# A nanobody against the strand and helices of a DUF3841 protein

The surface covered by the binder consists of a β-strand near the target's C-terminus and the helices and loops beside it, where charged side chains mingle with hydrophobic ones. The target is a DUF3841 domain-containing protein from Bacillota, possibly a single domain of it, and the binder is a 121-residue nanobody.

Target sequence: MILWTIQPKSTLDIIKEKGVFTCDTNKSEWYNSSNEFHRAYDWLVKEMDNKGIYHPKGLQLPLWAWHTIEYKHQKPDYYEMGFGEEGDELVCIEFEIPDNEVLLSDFDNWSLILNNDFVTKCNNEKEWEEEQQWLDNLPEDERKAAIINSWQRIFNLEAVNNDIRIAGSYIQATFWQLKKEMIRKVEYFTLTKHYHIF

Starting nanobody: EVQLVESGGGTVQPGGSLRLSCEVSGTTDGILVTGWDRQAPGKQRELVATITSDGGTKYADSVKGRFAISRDKDKNTVYLEMNNLKPEDTAVYYCDVERYDPEEKTVLFSWGQGTQVTVSS

Predicted starting complex, target first:
């Protein structure tokens, strides 16, 4: 499948020189992050394993890419979606990766998982109120289990847009290795108030 | 579109020499870097050598002093002179091009089909 990842310009230098790029946990915010953040990532890595994605030895965290932007399989709009600070020198790497090396998930629901929150399936206020009452009435250990079980809904990529939830508009991907031979196109840009391509 | 055709691969004895050629055709405007990578069975693809549009060269440590990259601008051809070949140099050798596309404002990566080099006694 074709995916897009936004990385520092230096990432491309690593790929060219070493032939492969992987997540460097020593340069990430990993060990300064919350317990909720650690639980969410540990769960996601386990789900990658459970779905048969080969886990290279010694890798702790996956890489991230975009699959779907505004309901379409297309590159991100950096003007609307840039993360980082003004003046950061970035690349958008378009790459092709085997389908069996990638786990797709819903972006909006991932934010709920990062906070260890329940991922609702409800489509209206009545259903949502009933769901909230049901959750509130569970014993604490059963409620925690129900929350984690709800996280499986992140892999339902069906488009939904209603008063209760949004899903399927932005689809993200996780994978372990970005290899040099996967790269198709590179767009250089600097984060500004107005996004520019170099 | 850029088309890449590698040639000059073959079987040689240890200590032998080969010259690889890569003919570059099609849309050749905006070429930034031309180079050679190699991939042995069961290994990652690795950089061998590069030459920039202004003639700057880089080499992998494993081939430095034994291999030389050069370009004939008139023929749009890049060469890899391989000397003092060793069994560990056995791989498929790929020509690669990085080209700036001014319409898309992107750098395009292109690869050839590869040419086999075998170093055996």
């Amino acid at each position: 499948m074709i995916l897009w990842t936004i990385q520092p310009k230096s990432t491309l230098d690593i790929i060219k020189e070493k032939g492969v790029f992987t997540c460097d946990t020593n340069k990430s915010e990993w060990y300064n992050s919350s317990n909720e953040f650690h639980r969410a990532y540990d769960w996601l890595v386990k789900e990658m394993d459970n779905k048969g994605i080969y886990h290279p030895k010694g890798l702790q965290l996956p890489l991230w890419a975009w699959h779907t932007i505004e309901y379409k399989h297309q590159k991100p709009d950096y003007y609307e979606m840039g993360f980082g600070e003004e003046g950061d020198e970035l690349v958008c790497i378009e790459f092709e990766i085997p389908d069996n090396e990638v786990l797709l998930s819903d972006f909006d629901n991932w934010s709920l998982i990062l906070n260890n929150d329940f991922v609702t399936k409800c489509n209206n206020e009545k259903e949502w109120e009933e769901e909230q009452q049901w959750l509130d009435n569970l014993p604490e250990d059963e409620r925690k289990a129900a929350i984690i079980n709800s996280w499986q809904r992140i892999f339902n990529l069906e488009a939904v847009n209603n008063d209760i939830r949004i899903a399927g508009s932005y689809i993200q991907a996780t994978f372990w290795q970005l290899k040099k031979e996967m790269i198709r196109k590179v767009e250089y840009f600097t984060l500004t108030k107005h996004y520019h391509i170099f | 579109e850029v088309q890449l055709v590698e040639s000059g691969g073959g079987t040689v004895q240890p200590g032998g020499s080969l010259r690889l050629s890569c003919e570059v055709s099609g849309t050749t405007d905006g070429i930034l870097v031309t180079g050679w990578d190699r991939q042995a069975p069961g290994k990652q693809r690795e950089l061998v050598a590069t030459i920039t549009s202004d003639g700057g060269t880089k080499y992998a440590d494993s081939v430095k002093g034994r291999f030389a990259i050069s370009r004939d601008k008139d023929k749009n051809t890049v060469y890899l002179e391989m000397n003092n070949l060793k069994p560990e140099d056995t791989a498929v050798y790929y020509c690669d091009v990085e080209r700036y596309d001014p319409e898309e404002k992107t750098v395009l990566f292109s690869w050839g089909q590869g040419t086999q080099v075998t170093v055996s006694s």

All structures are computed, as is every judgment that a mutation strengthens, weakens or preserves binding. Numbering is sequential along each chain and follows no antibody scheme.

In the starting model, the binder's CDR3 lies along the target strand, with backbone hydrogen bonds from V107 to target V186 and from F109 to target R184. Binder D37 and E98 form salt bridges with target K180 and K16, respectively. Each variant is built on the current lead, the best design so far, and compared with it.

## CDR3 along the target strand

The first variant is F109Y, at a phenylalanine that packs against target L12, K16, I183 and V186. With this mutation, predicted binding weakens sharply. No reliable pose emerges, though a hydroxyl may be awkward to accommodate among these mostly nonpolar neighbors.

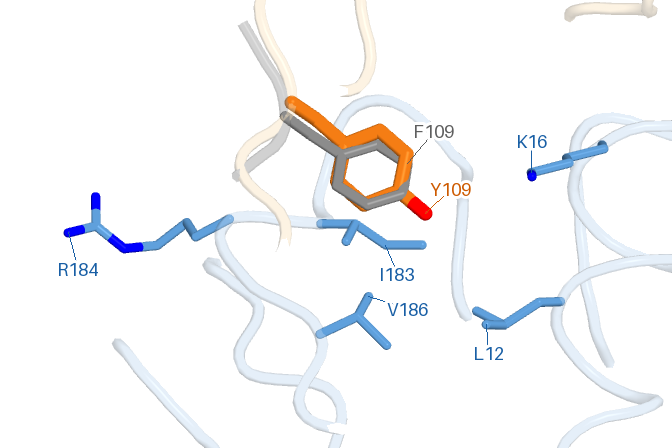
F109Y beside target L12, K16, I183 and V186, with the old side chain gray, the new one orange and target residues blue. Only one of the repeated predictions is pictured each time, with dashes for its possible hydrogen bonds; a bond that most other predictions lack is treated as absent in the text.

L108I alters a leucine resting on target K185. The computed result is an improvement, and the variant becomes the current lead. I108 only grazes target R184 and K185, and binder W111 loses its contact with target K180, so the contacts do not explain the gain. Isoleucine's β-branching may favor the extended backbone needed for strand pairing.

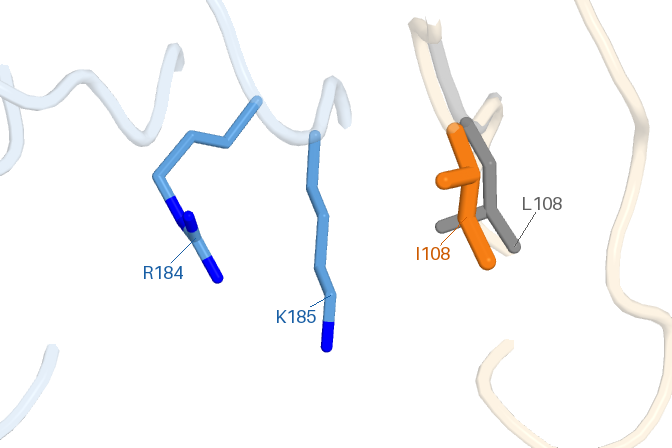
L108I beside target R184 and K185.

The next variant combines E104T, at a CDR3 glutamate salt-bridged to target K185, with I108L, at the isoleucine grazing target R184 and K185. Predicted binding suffers badly, and the complex cannot be modelled with confidence. Losing the charge pair may matter, but the return to leucine could contribute.

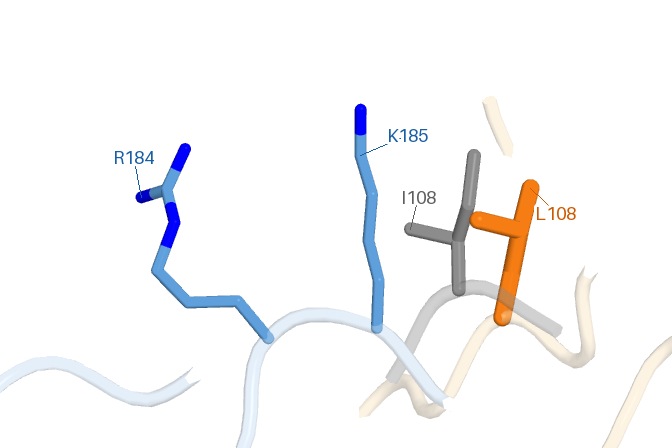
I108L beside target R184 and K185.

F109I replaces the ring that, in the current lead, contacts target K16, I183 and V186. The variant is predicted to rank far below the lead as a binder. No dependable pose is found; a short, branched side chain may be unable to cover the same surface.

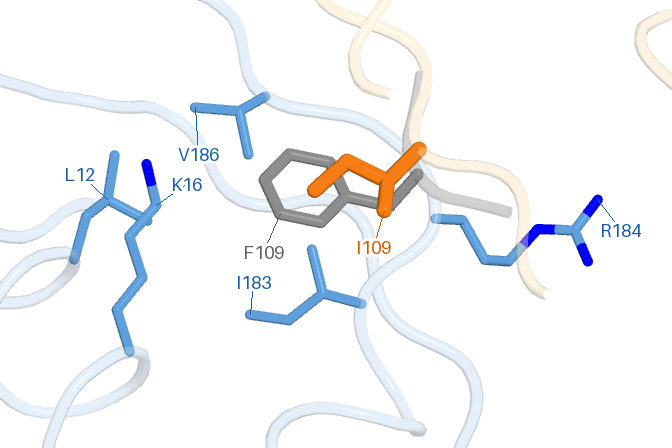
F109I beside target L12, K16, I183 and V186.

V107I and F109W together enlarge the valine lying against target Y188 and the ring on target K16, I183 and V186. The pair strongly disfavors binding in the prediction. With no convincing pose, neither mutation can be singled out.

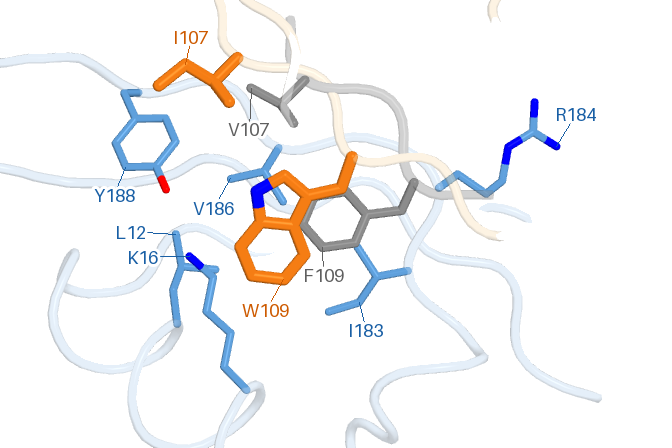
V107I and F109W beside target K16, I183, V186 and Y188.

I108Y puts an aromatic ring where isoleucine lightly touches target R184 and K185. Modelled binding falls steeply, and the pose becomes uncertain. The position may suit a compact aliphatic residue better than a large ring.

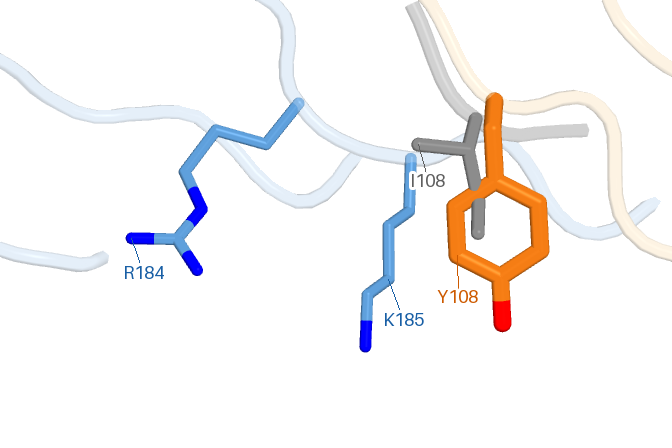
I108Y beside target R184 and K185.

F109Y is now made on the I108 background, where phenylalanine contacts target K16, I183 and V186. The prediction is a regression from the current lead. Tyrosine keeps those contacts and the backbone bond to target R184, and adds a hydrogen bond to target K16. That bond may not repay the cost of taking the hydroxyl out of water.

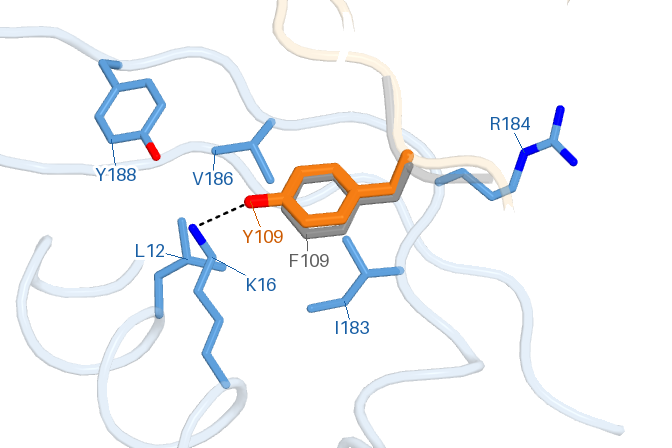
F109Y beside target K16, I183, R184 and V186.

## Around target K185 and E187

T106N changes a CDR3 threonine that packs against target E187. Predicted binding suffers heavily. Asparagine touches both target K185 and E187, so lost contact is not the explanation. It is more polar and lacks β-branching, which may make it a poorer fit beside the strand.

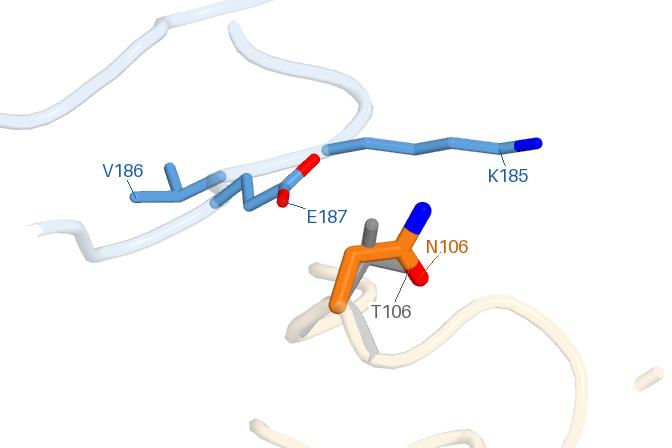
T106N beside target K185, V186 and E187.

E104H exchanges the glutamate paired with target K185 for histidine. The variant is expected to rank far below the current lead, and it yields no trustworthy pose. Because this mutation is made alone, it suggests that the negative charge helps hold the loop against the lysine.

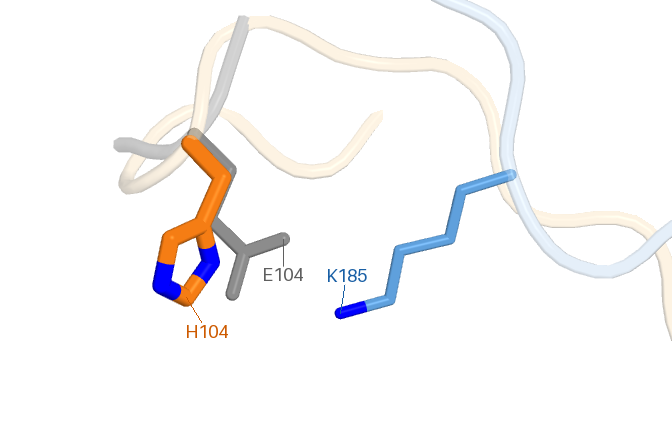
E104H beside target K185, with the variant laid onto the earlier design's pose.

T106V swaps a hydroxyl for a methyl group at the threonine touching target E187. This favors binding in the model and is carried forward alongside I108. Valine packs against target K185, V186 and E187. It probably keeps threonine's useful branched shape while better matching the hydrocarbon stems of the charged residues.

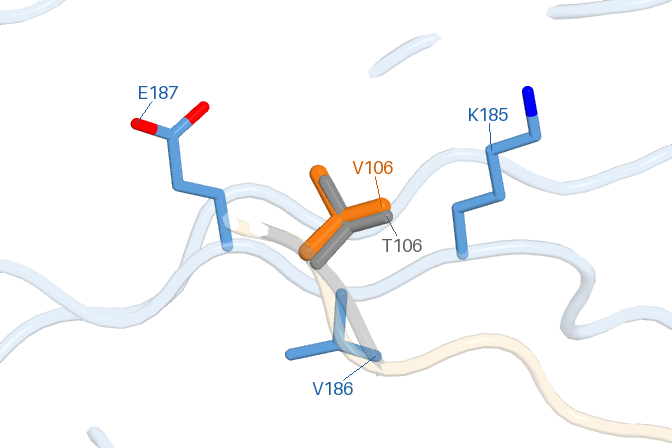
T106V beside target K185, V186 and E187.

## The hydrophobic patch and its neighbors

F109W is next made alone, at a phenylalanine now packing on target I183 and V186. Predicted binding holds roughly steady, and the lead keeps F109. Tryptophan retains these contacts and the backbone bond while also reaching target L12, K16 and K180, but binder D37 stops packing against target K180. The added surface may be offset by that loss. This tolerance casts suspicion on V107I in the earlier pair, although the background has since changed.

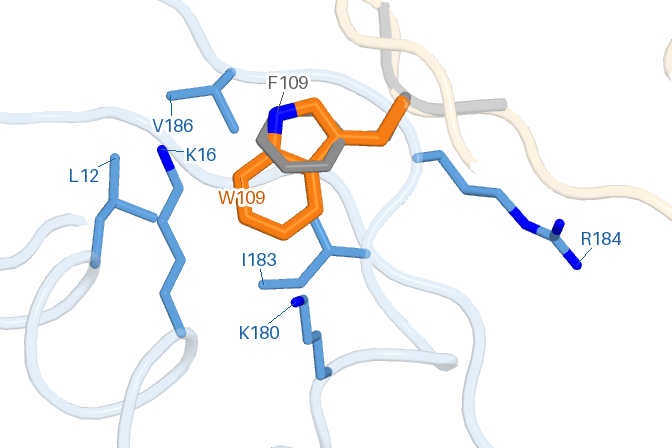
F109W beside target L12, K16, K180, I183 and V186.

K58Y and E98Y replace a CDR2 lysine salt-bridged to target E17 and a CDR3 glutamate salt-bridged to target K16. The computed outcome is a large regression, with no secure pose. Charge complementarity with this helix probably matters, though the two bridges cannot be weighed separately.

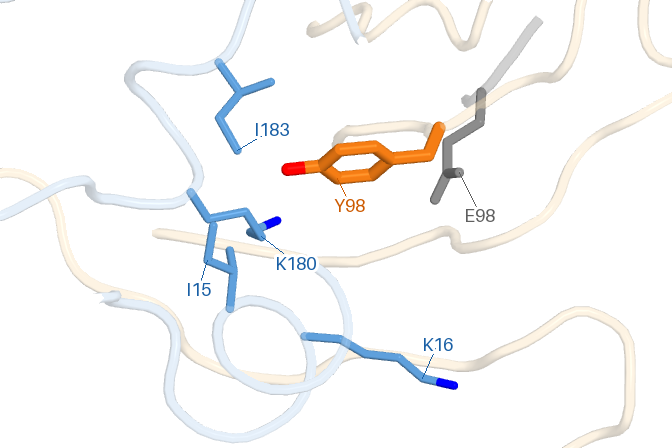
E98Y beside target I15, K16, K180 and I183.

F109D substitutes aspartate for the ring on target I183 and V186. Predicted binding suffers severely, and no credible complex results. A small, charged side chain is presumably a poor partner for this hydrophobic patch.

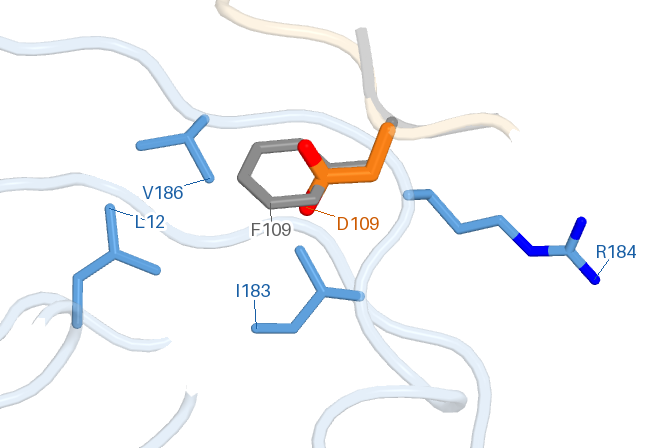
F109D beside target L12, I183 and V186, with the variant laid onto the earlier design's pose.

F109L replaces the same ring, on target I183 and V186, with an aliphatic side chain. The variant is predicted to bind less well than the current lead. Leucine keeps the backbone bond and the contact with target I183 but loses target V186, suggesting that hydrophobicity needs to come with enough reach.

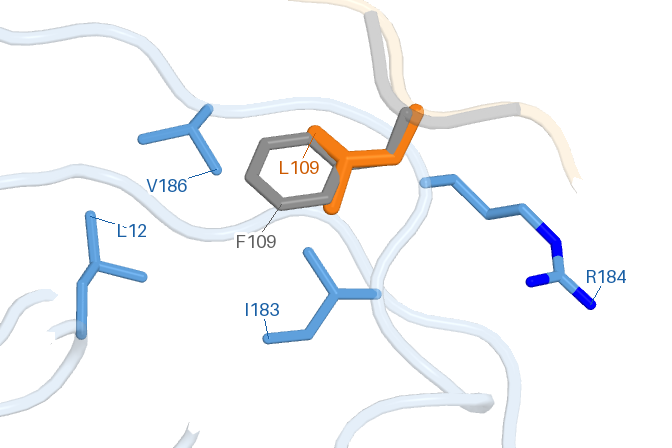
F109L beside target L12, I183 and V186.

V106W and V107Q alter adjacent valines, the first packing on target K185, V186 and E187, the second on target Y188. Together they strongly disfavor modelled binding, leaving the pose unresolved. Bulk at 106, polarity at 107, or both could disturb the strand pairing.

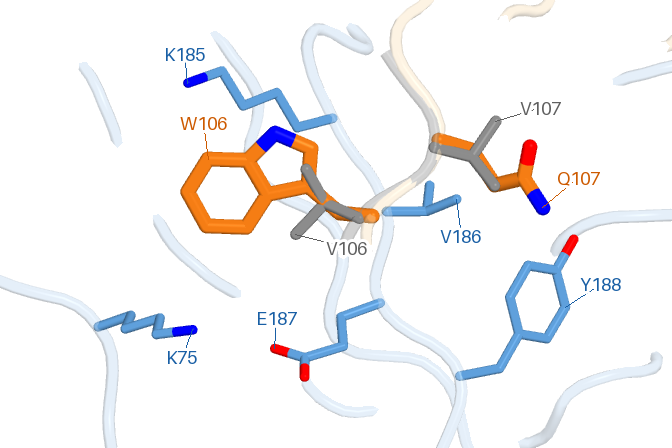
V106W and V107Q beside target K185, V186, E187 and Y188.

E98M and V107S change the glutamate paired with target K16 and the valine against target Y188. Expected binding drops sharply, without a reliable pose. The variant gives up both a charge and a nonpolar side chain, and either loss could be responsible.

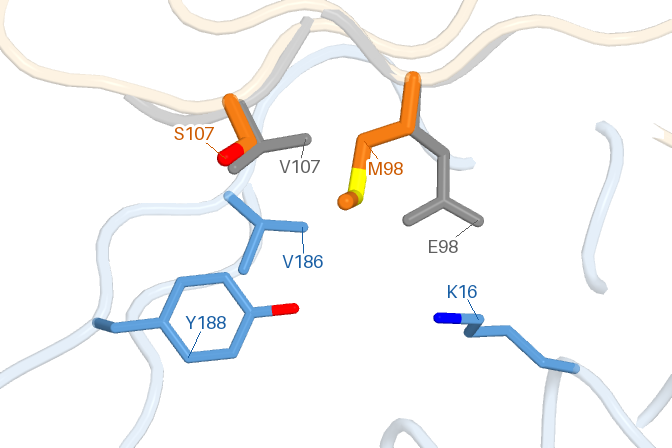
E98M and V107S beside target K16, V186 and Y188, with the variant laid onto the earlier design's pose.

## Target K180 and Y188

G56S changes a CDR2 glycine that has no consistent target contact, while D96Y changes a CDR3 aspartate that only brushes target K180. The prediction is an improvement, and both mutations enter the current lead. S56 likewise makes no lasting contact, whereas Y96 packs against target K180. A ring lying along the lysine's hydrocarbon chain is a plausible cause, but neither mutation is tested alone.

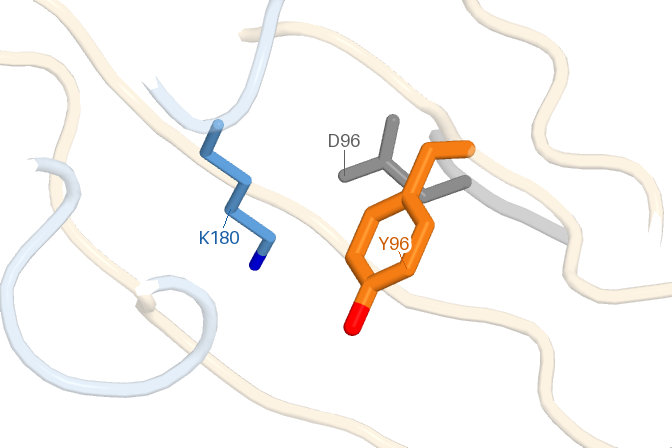
D96Y beside target K180.

V107L lengthens the valine that packs on target Y188 and bonds through its backbone to target V186. Predicted binding suffers greatly. The backbone bond survives, but the packing against Y188 disappears, as does binder V106's contact with target V186. Leucine seems to fit poorly enough to shift its neighbor.

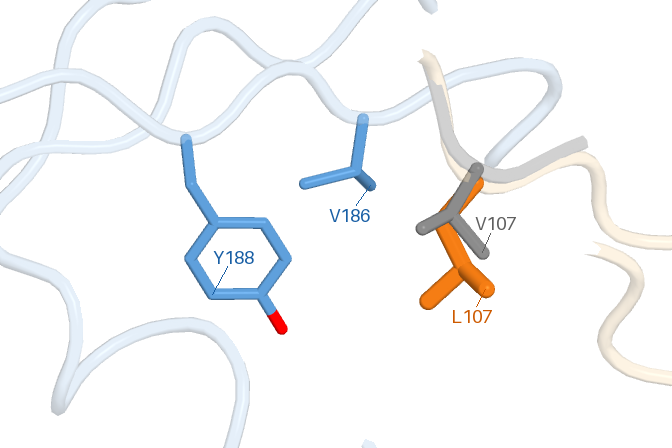
V107L beside target V186 and Y188.

## What this surface asks of a binder

The best design overall carries G56S, D96Y, T106V and L108I. It is predicted to bind far better than the starting nanobody, with a confidently modelled interface.

Final nanobody: EVQLVESGGGTVQPGGSLRLSCEVSGTTDGILVTGWDRQAPGKQRELVATITSDGSTKYADSVKGRFAISRDKDKNTVYLEMNNLKPEDTAVYYCYVERYDPEEKVVIFSWGQGTQVTVSS

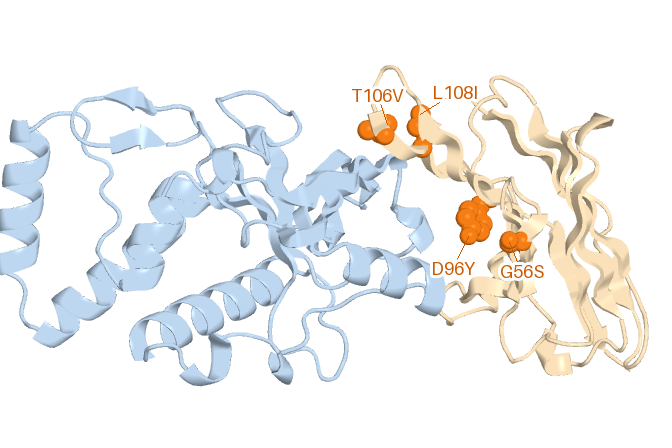
The final complex, with the target pale blue, the binder pale orange and side chains that differ from the start as orange spheres.

The predictions favor a CDR3 whose backbone pairs with target R184 and V186, supported by β-branched, nonpolar residues: valine at binder positions 106 and 107 and isoleucine at 108. Position 109 calls for a broad, nonpolar aromatic side chain over target I183 and V186, with phenylalanine and tryptophan faring about equally.

Around this core, the favored design keeps binder E98 opposite target K16, K58 opposite target E17 and D37 opposite target K180. It also retains E104, which pairs with target K185 in earlier leads. Binder Y96, introduced together with S56, joins framework W111 in packing against target K180.

The predictions argue against asparagine at 106, leucine at 107, tyrosine at 108, and aliphatic, acidic or hydroxyl-bearing replacements at 109. Every variant that removes E104 or alters V107, K58 or E98 fares much worse, although K58 and E98 are changed only in combinations.